# Nanobody substitutions against a Facklamia DUF1659 protein

The target is a DUF1659 domain-containing protein from Facklamia.

Target sequence: MSQKTFKSGRLSLKSLDPESKKTSSVSLNGLTETATVDQVQGVKAAIDNLLDIPSQTVEGVYTYQFN

Starting nanobody, numbered sequentially along the chain: EVQLVESGGGLVQPGGSLRLSCAASGFTPGRYIYGWFRQAPGQEREFVAAILWSSGKTDYSDSAEGRFTISRDNAKNTVYLQMNSLKPEDTGVYFCARFDIDDGDGSSSVWGQGTQVTVSS

Folding the sequences together gives this model.
Amino acid sequence: MSQKTFKSGRLSLKSLDPESKKTSSVSLNGLTETATVDQVQGVKAAIDNLLDIPSQTVEGVYTYQFN
Amino acid sequence: EVQLVESGGGLVQPGGSLRLSCAASGFTPGRYIYGWFRQAPGQEREFVAAILWSSGKTDYSDSAEGRFTISRDNAKNTVYLQMNSLKPEDTGVYFCARFDIDDGDGSSSVWGQGTQVTVSS
Repeated sequence: MSQKTFKSGRLSLKSLDPESKKTSSVSLNGLTETATVDQVQGVKAAIDNLLDIPSQTVEGVYTYQFN
Repeated sequence: EVQLVESGGGLVQPGGSLRLSCAASGFTPGRYIYGWFRQAPGQEREFVAAILWSSGKTDYSDSAEGRFTISRDNAKNTVYLQMNSLKPEDTGVYFCARFDIDDGDGSSSVWGQGTQVTVSS
């Protein structure tokens, strides 16, 4: 029987340096389906304080297995 | 290949102190952020503190600010979390993690196995 099974998630914080035009990202694995927007924004804020260029976008990337 | 090994956890009384260590093996060049996260039973992992390896710049959660200090030792490739004025609410498994600033797909993020901290009388 086929099922959709959650396997993993990662959080991706993306930034663009306006001078160099280089993009960069910081990715954190271990994102769960139950993570709240408040939790995600808290992690983003903490990481952004450490970056030269704060992230402009934050994305959740989820992987599912179909069995 | 990098492995992170946490140590220094234990049982302490409220008001006590502990210093956690996160030793990184397998050094690779790069721009890294190291973080401490904690997880109480039945809870999601919670951010505690982070440090940018290159500059030593730090940030803390509201619950850690003023009580905990993250630091690094370049010579030992080790990150520390000094925890003072511990409360029962700080009880949990503490995880160290490393994130690569320039990692486009996240494949280089690494987590340790965790060290238990218990604050109880």

All structures and changes in binding here are computed, not measured.

## D100K

Modeling D100K stabilizes the complex, and this mutant becomes the incumbent, the design on which further substitutions are made. Neither Asp nor Lys at this CDR3 position does more than graze the target, so the benefit may come from the loop resettling. The binder's Asp102 gains contacts with target Ser24 and Ser25, and its Gly104 backbone with target Ser27, although its Ile101 leaves target Leu51.

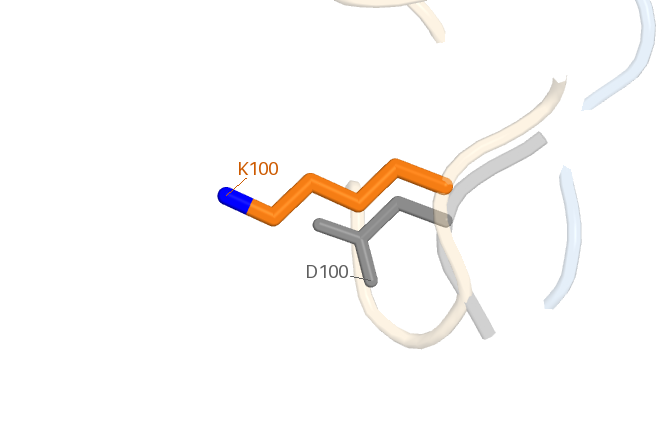
D100K, with the old side chain gray and the new one orange; target residues, blue in other close-ups, are too distant to appear. Only one of the repeated predictions is pictured each time, with dashes for its possible hydrogen bonds; only those that persist from model to model count as bonds in the text.

## S109V

The S109V mutant is predicted to associate far less readily than the incumbent. In CDR3, Ser109 hydrogen-bonds to the backbone of target Ser27 and rests against target Asn29. Valine yields no reliable docked structure, possibly because it replaces that hydroxyl with a branched, nonpolar group.

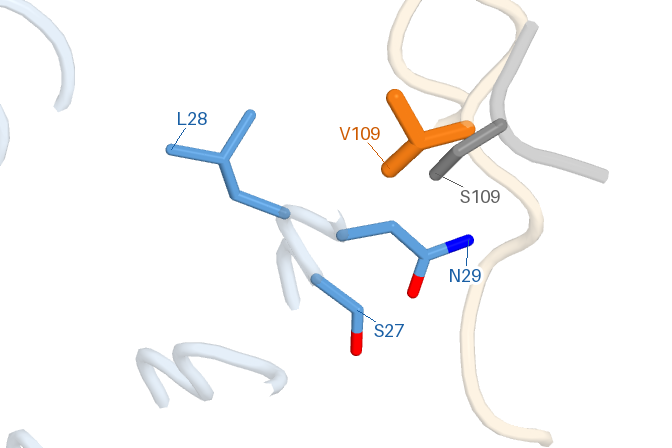
S109V beside target Ser27, Leu28 and Asn29.

## G104N

In the model, G104N performs on par with the incumbent. Asparagine keeps this CDR3 position's backbone hydrogen bond to target Ser27 and adds a bond to Ser25. The binder's Asp102 loses one to that same serine, so the changes may cancel.

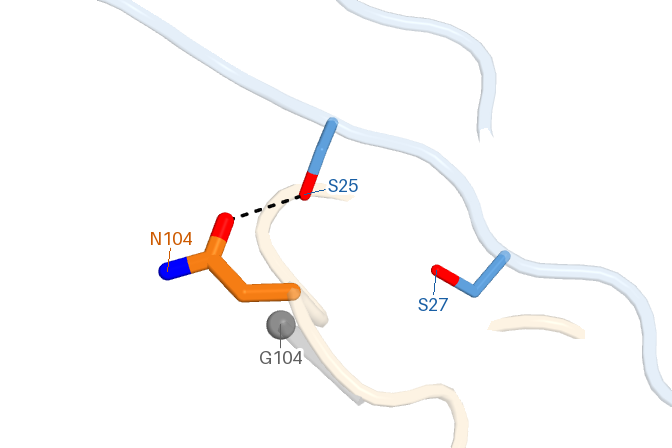
G104N with target Ser25 and Ser27.

## K57F

K57F reduces predicted affinity. Lys57 in CDR2 hydrogen-bonds to the backbone of target Asn49 and lies against target Leu50. Phenylalanine cannot make that bond and hardly reaches the leucine, suggesting that a flexible chain with a polar tip fits better.

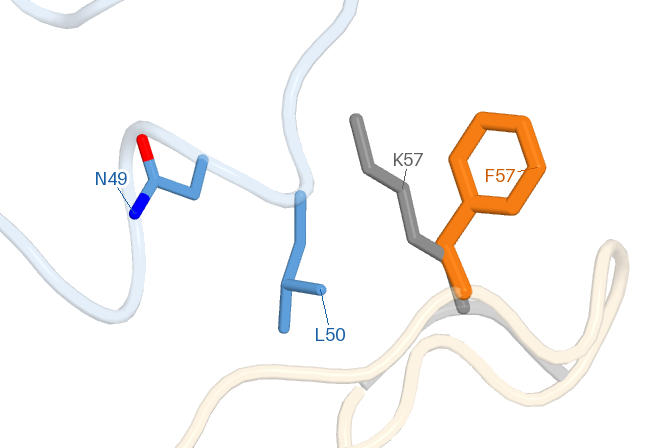
K57F near target Asn49 and Leu50.

## I33Y

After I33Y, the nanobody is expected to bind far more loosely. Ile33 in CDR1 nestles against Ile47 and Leu50 on the target's helix. With tyrosine, the model finds no convincing binding arrangement, perhaps because the ring is too bulky for this spot.

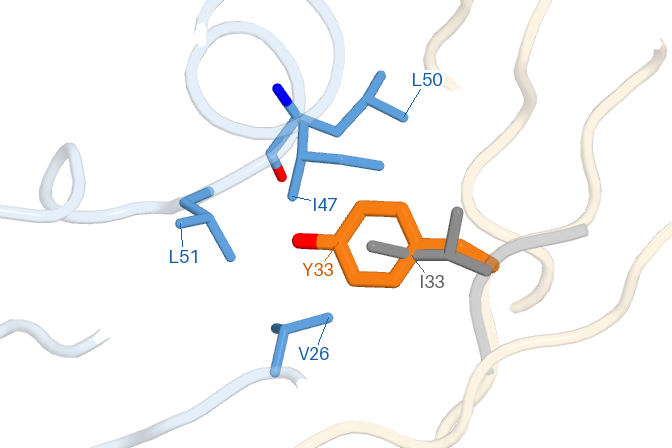
I33Y among target Val26, Ile47, Leu50 and Leu51.

## G104H

When G104H is modeled, the complex is about as stable as before. The backbone at this CDR3 position still bonds to target Ser27 and now also to target Arg10. As with asparagine, extra hydrogen bonds bring no clear advantage, and glycine stays.

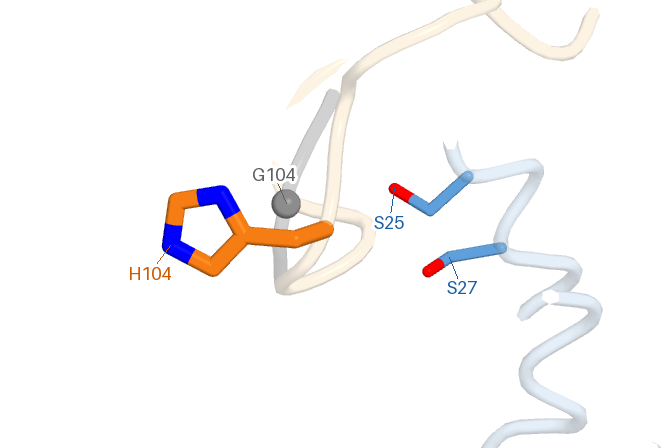
G104H alongside target Ser25 and Ser27.

## L52G

The L52G mutant is predicted to associate less readily than the incumbent. Leu52 in CDR2 leans on target Leu50, which glycine scarcely contacts. Lost packing or a more flexible loop could account for the drop.

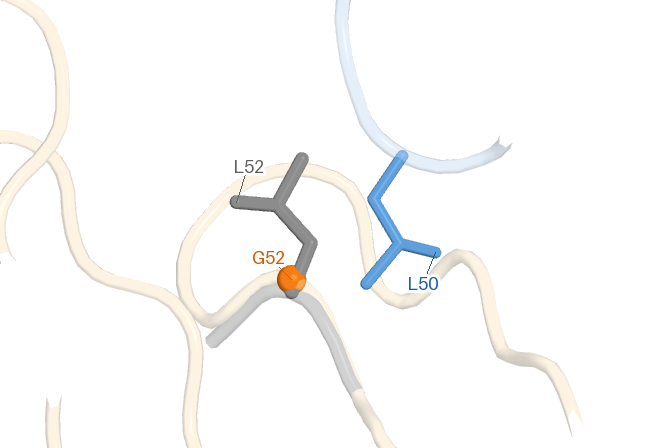
L52G next to target Leu50.

## I51V

Against the target, I51V roughly matches the incumbent in the prediction. Both side chains at this CDR2 position only brush target Leu50, so shortening isoleucine probably removes little from the interface.

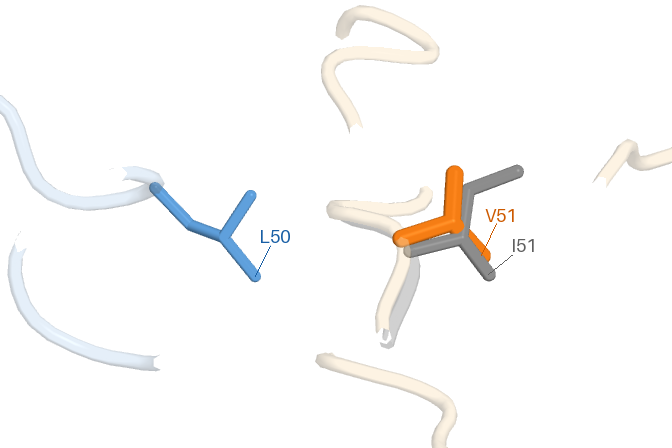
I51V and target Leu50.

## I33E

I33E sharply reduces predicted affinity. It gives no dependable model of the complex, whereas Ile33 in CDR1 sits against target Ile47 and Leu50. Burying a charged carboxylate beside these hydrophobic residues is probably costly.

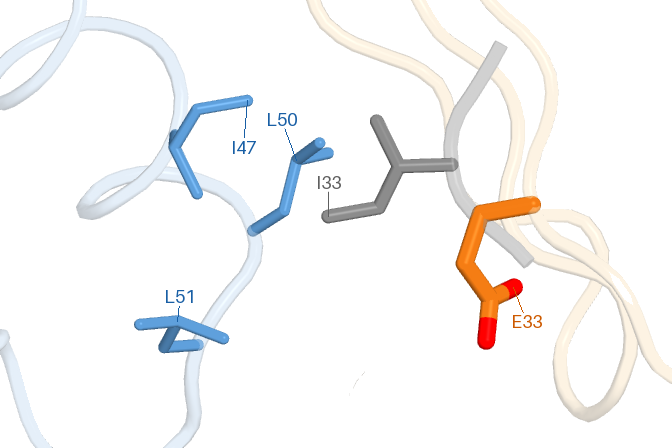
I33E facing target Ile47, Leu50 and Leu51.

## F99M

After F99M, the nanobody is expected to bind far tighter, and the substitution joins D100K in the incumbent. Phe99 in CDR3 rests on target Leu28, while methionine also reaches Val26 and Ile47, spanning the target's strand and helix. Its flexible chain plausibly follows this hydrophobic surface better than a rigid ring.

Neighboring contacts shift too. Framework Phe37 meets target Leu28, binder Ile101 regains target Leu51, and binder Gly104 pairs its backbone with that of target Thr23. In exchange, binder Ile33 leaves target Ile47, and binder Asp102 gives up the contacts it gained with D100K.

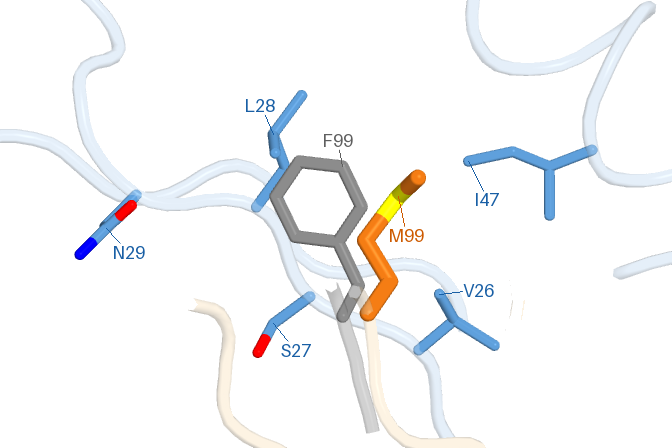
F99M amid target Val26, Ser27, Leu28, Asn29 and Ile47.

## D102H

Modeling D102H stabilizes the complex, so it too is carried forward. Asp and His at this CDR3 position make the same backbone hydrogen bond with target Ser25. Farther along, binder Gly106 gains backbone bonds to target Ser25 and Ser27, while binder Ser107 trades contacts with that stretch for target Arg10. The benefit may therefore lie in the loop's arrangement.

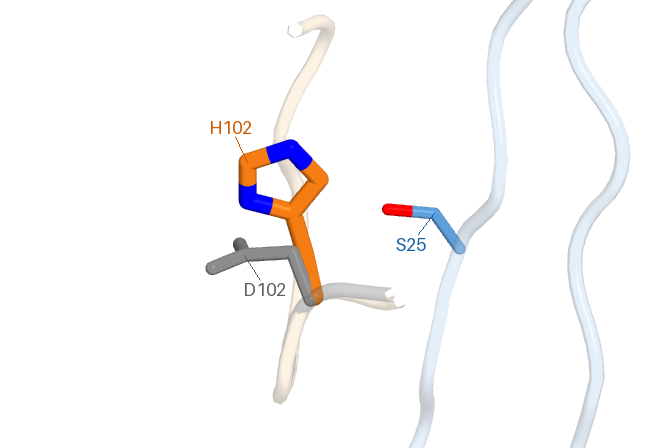
D102H beside target Ser25.

## L52R

The L52R mutant is predicted to associate about as readily as the incumbent, in which Leu52 of CDR2 now only skims target Leu50. Arginine bonds to that residue's backbone and forms a salt bridge with target Asp52. The cost of drawing charged groups out of water may offset these gains.

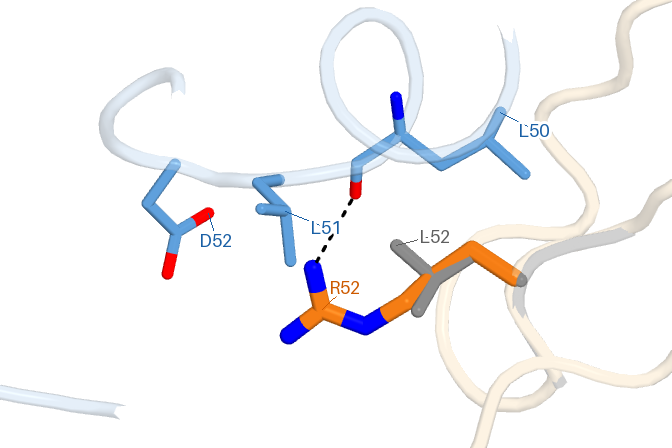
L52R with target Leu50, Leu51 and Asp52.

## L52F

In the model, L52F performs worse than the incumbent. Like leucine, phenylalanine makes only glancing contact from CDR2 to target Leu50, and binder Ser107 even gains a hydrogen bond to target Arg10. The contacts do not explain the loss.

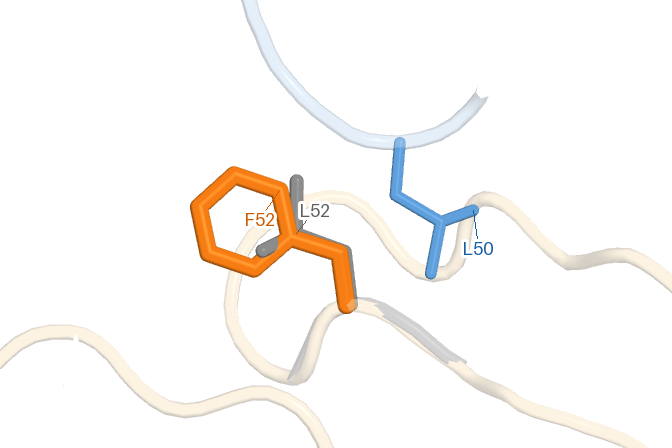
L52F near target Leu50.

## S108N

S108N is essentially neutral for predicted affinity. Serine and asparagine both make marginal contact with target Ser27, so this CDR3 side chain probably contributes little.

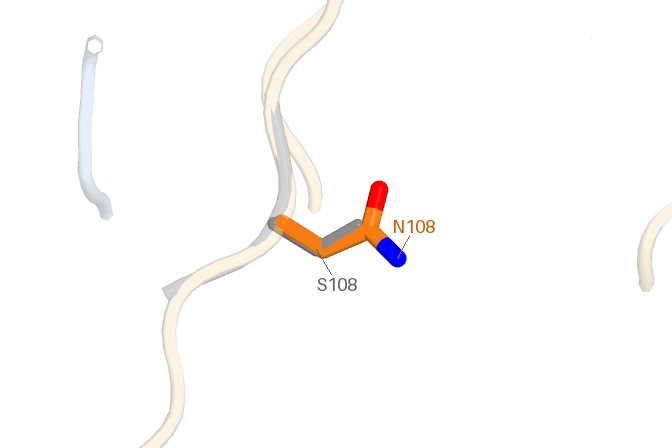
S108N, with no target residue near enough to show.

## I33W

After I33W, the nanobody is expected to bind much more loosely. Ile33 in CDR1 now contacts target Leu50, and tryptophan reaches target Ile47 as well. Other packing appears nearby, but binder Asp59 leaves target Ala46 and binder Gly106 loses its bond to target Ser27. Despite touching more, the large ring may distort the fit.

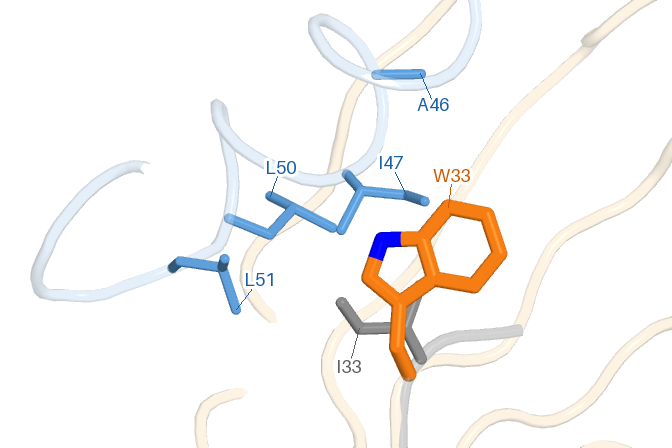
I33W against target Ala46, Ile47, Leu50 and Leu51.

## T58F

When T58F is modeled, the complex is largely unaffected. Neither threonine nor phenylalanine at this CDR2 position engages target Asn49 or Leu50 much, which may be why the extra bulk is tolerated.

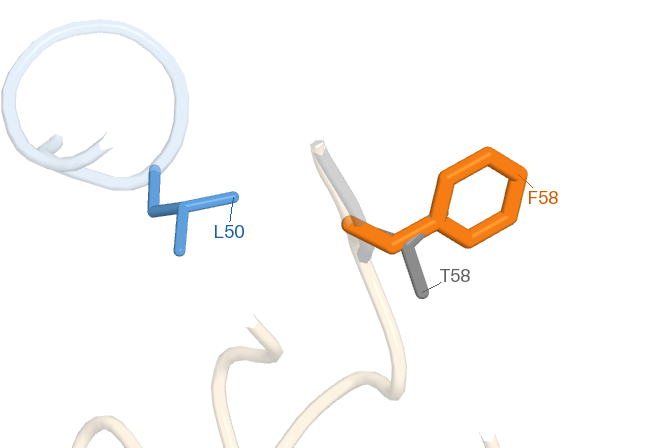
T58F and target Leu50.

## D59L

The D59L mutant is predicted to associate far less readily than the incumbent. Asp59 in CDR2 lies against target Ala46 and Asn49 and hydrogen-bonds to the latter. The similarly sized leucine keeps the packing but loses the bond, pointing to the polar interaction as the important part.

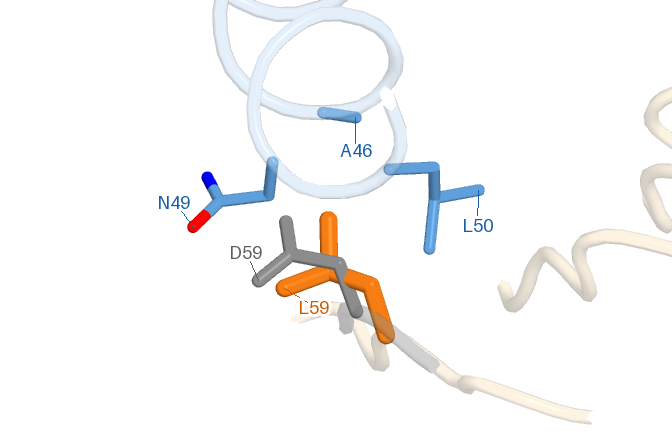
D59L beside target Ala46, Asn49 and Leu50.

## L52N

Against the target, L52N is computed to perform on par with the incumbent. Asparagine turns a faint CDR2 contact with target Leu50 into a hydrogen bond to its backbone. Binder Lys57 stops packing against that leucine, perhaps evening out the exchange.

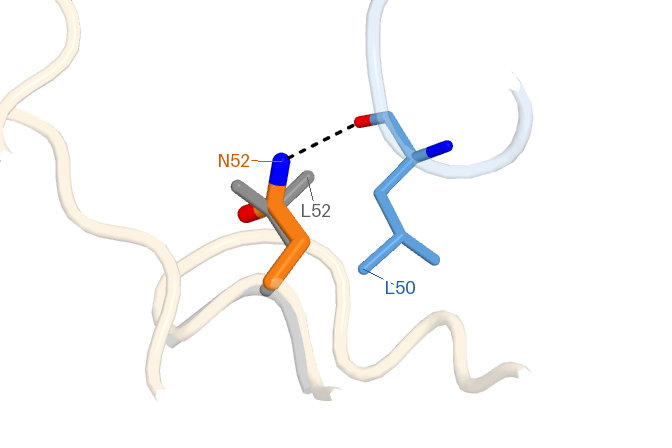
L52N next to target Leu50.

## M99I

M99I reduces predicted affinity. Isoleucine preserves this CDR3 position's contacts with target Val26 and Leu28 but, like the original phenylalanine, misses target Ile47. Reach appears to matter here alongside hydrophobicity.

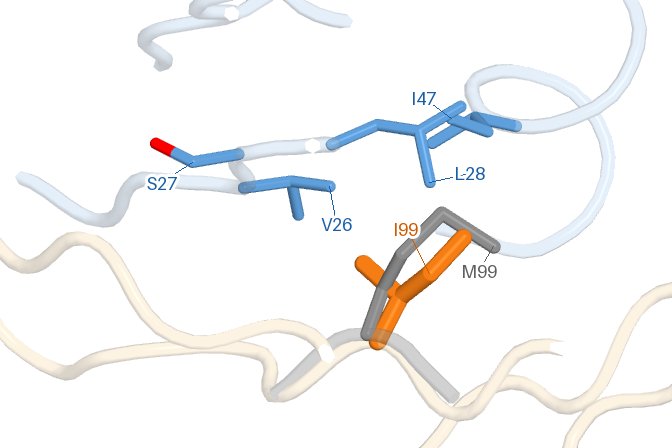
M99I among target Val26, Ser27, Leu28 and Ile47.

## D100K/F99M/D102H

The best design in the series is D100K/F99M/D102H. It is predicted to bind far better than the starting nanobody, and its interface is modeled with confidence.

Final sequence: EVQLVESGGGLVQPGGSLRLSCAASGFTPGRYIYGWFRQAPGQEREFVAAILWSSGKTDYSDSAEGRFTISRDNAKNTVYLQMNSLKPEDTGVYFCARMKIHDGDGSSSVWGQGTQVTVSS

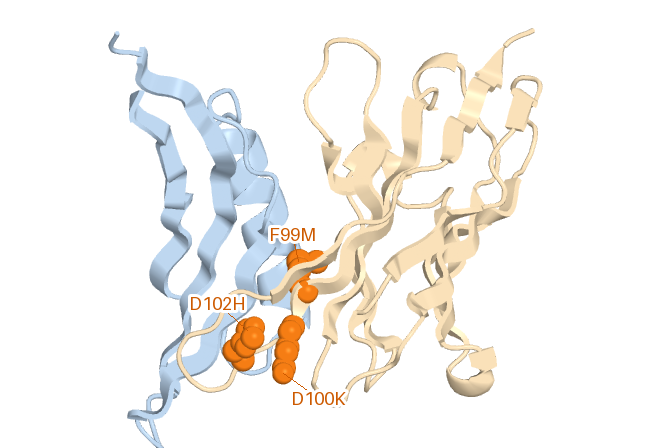
The whole complex, with the target pale blue, the binder pale orange and the D100K/F99M/D102H side chains as orange spheres.

## What this target wants from a binder

The predictions favor covering the hydrophobic surface formed by target Val26, Leu28, Ile47, Leu50 and Leu51 with well-fitted nonpolar side chains. At binder position 99, long, flexible methionine does better than phenylalanine or isoleucine. Position 33 favors compact isoleucine, with large aromatics and glutamate best avoided. The binder's Phe37, Ile101 and Trp111 complete this packing, and its Glu44 bonds to target Thr32 and Thr34, though these positions go untested.

Around that patch, the models favor keeping the binder's hydrogen-bonding Lys57, Asp59 and Ser109, since a nonpolar replacement hurts at each, severely at 59 and 109. They also favor a CDR3 backbone that bonds along target Thr23, Ser25 and Ser27, with lysine and histidine preferred to aspartate at binder positions 100 and 102.

Binder position 52 accepts leucine, arginine or asparagine but fares worse with glycine or phenylalanine, while the substitutions tried at 51, 58, 104 and 108 change little. Additional contacts alone do not ensure tighter predicted binding, so the priority is a close hydrophobic fit that leaves the polar anchors in place.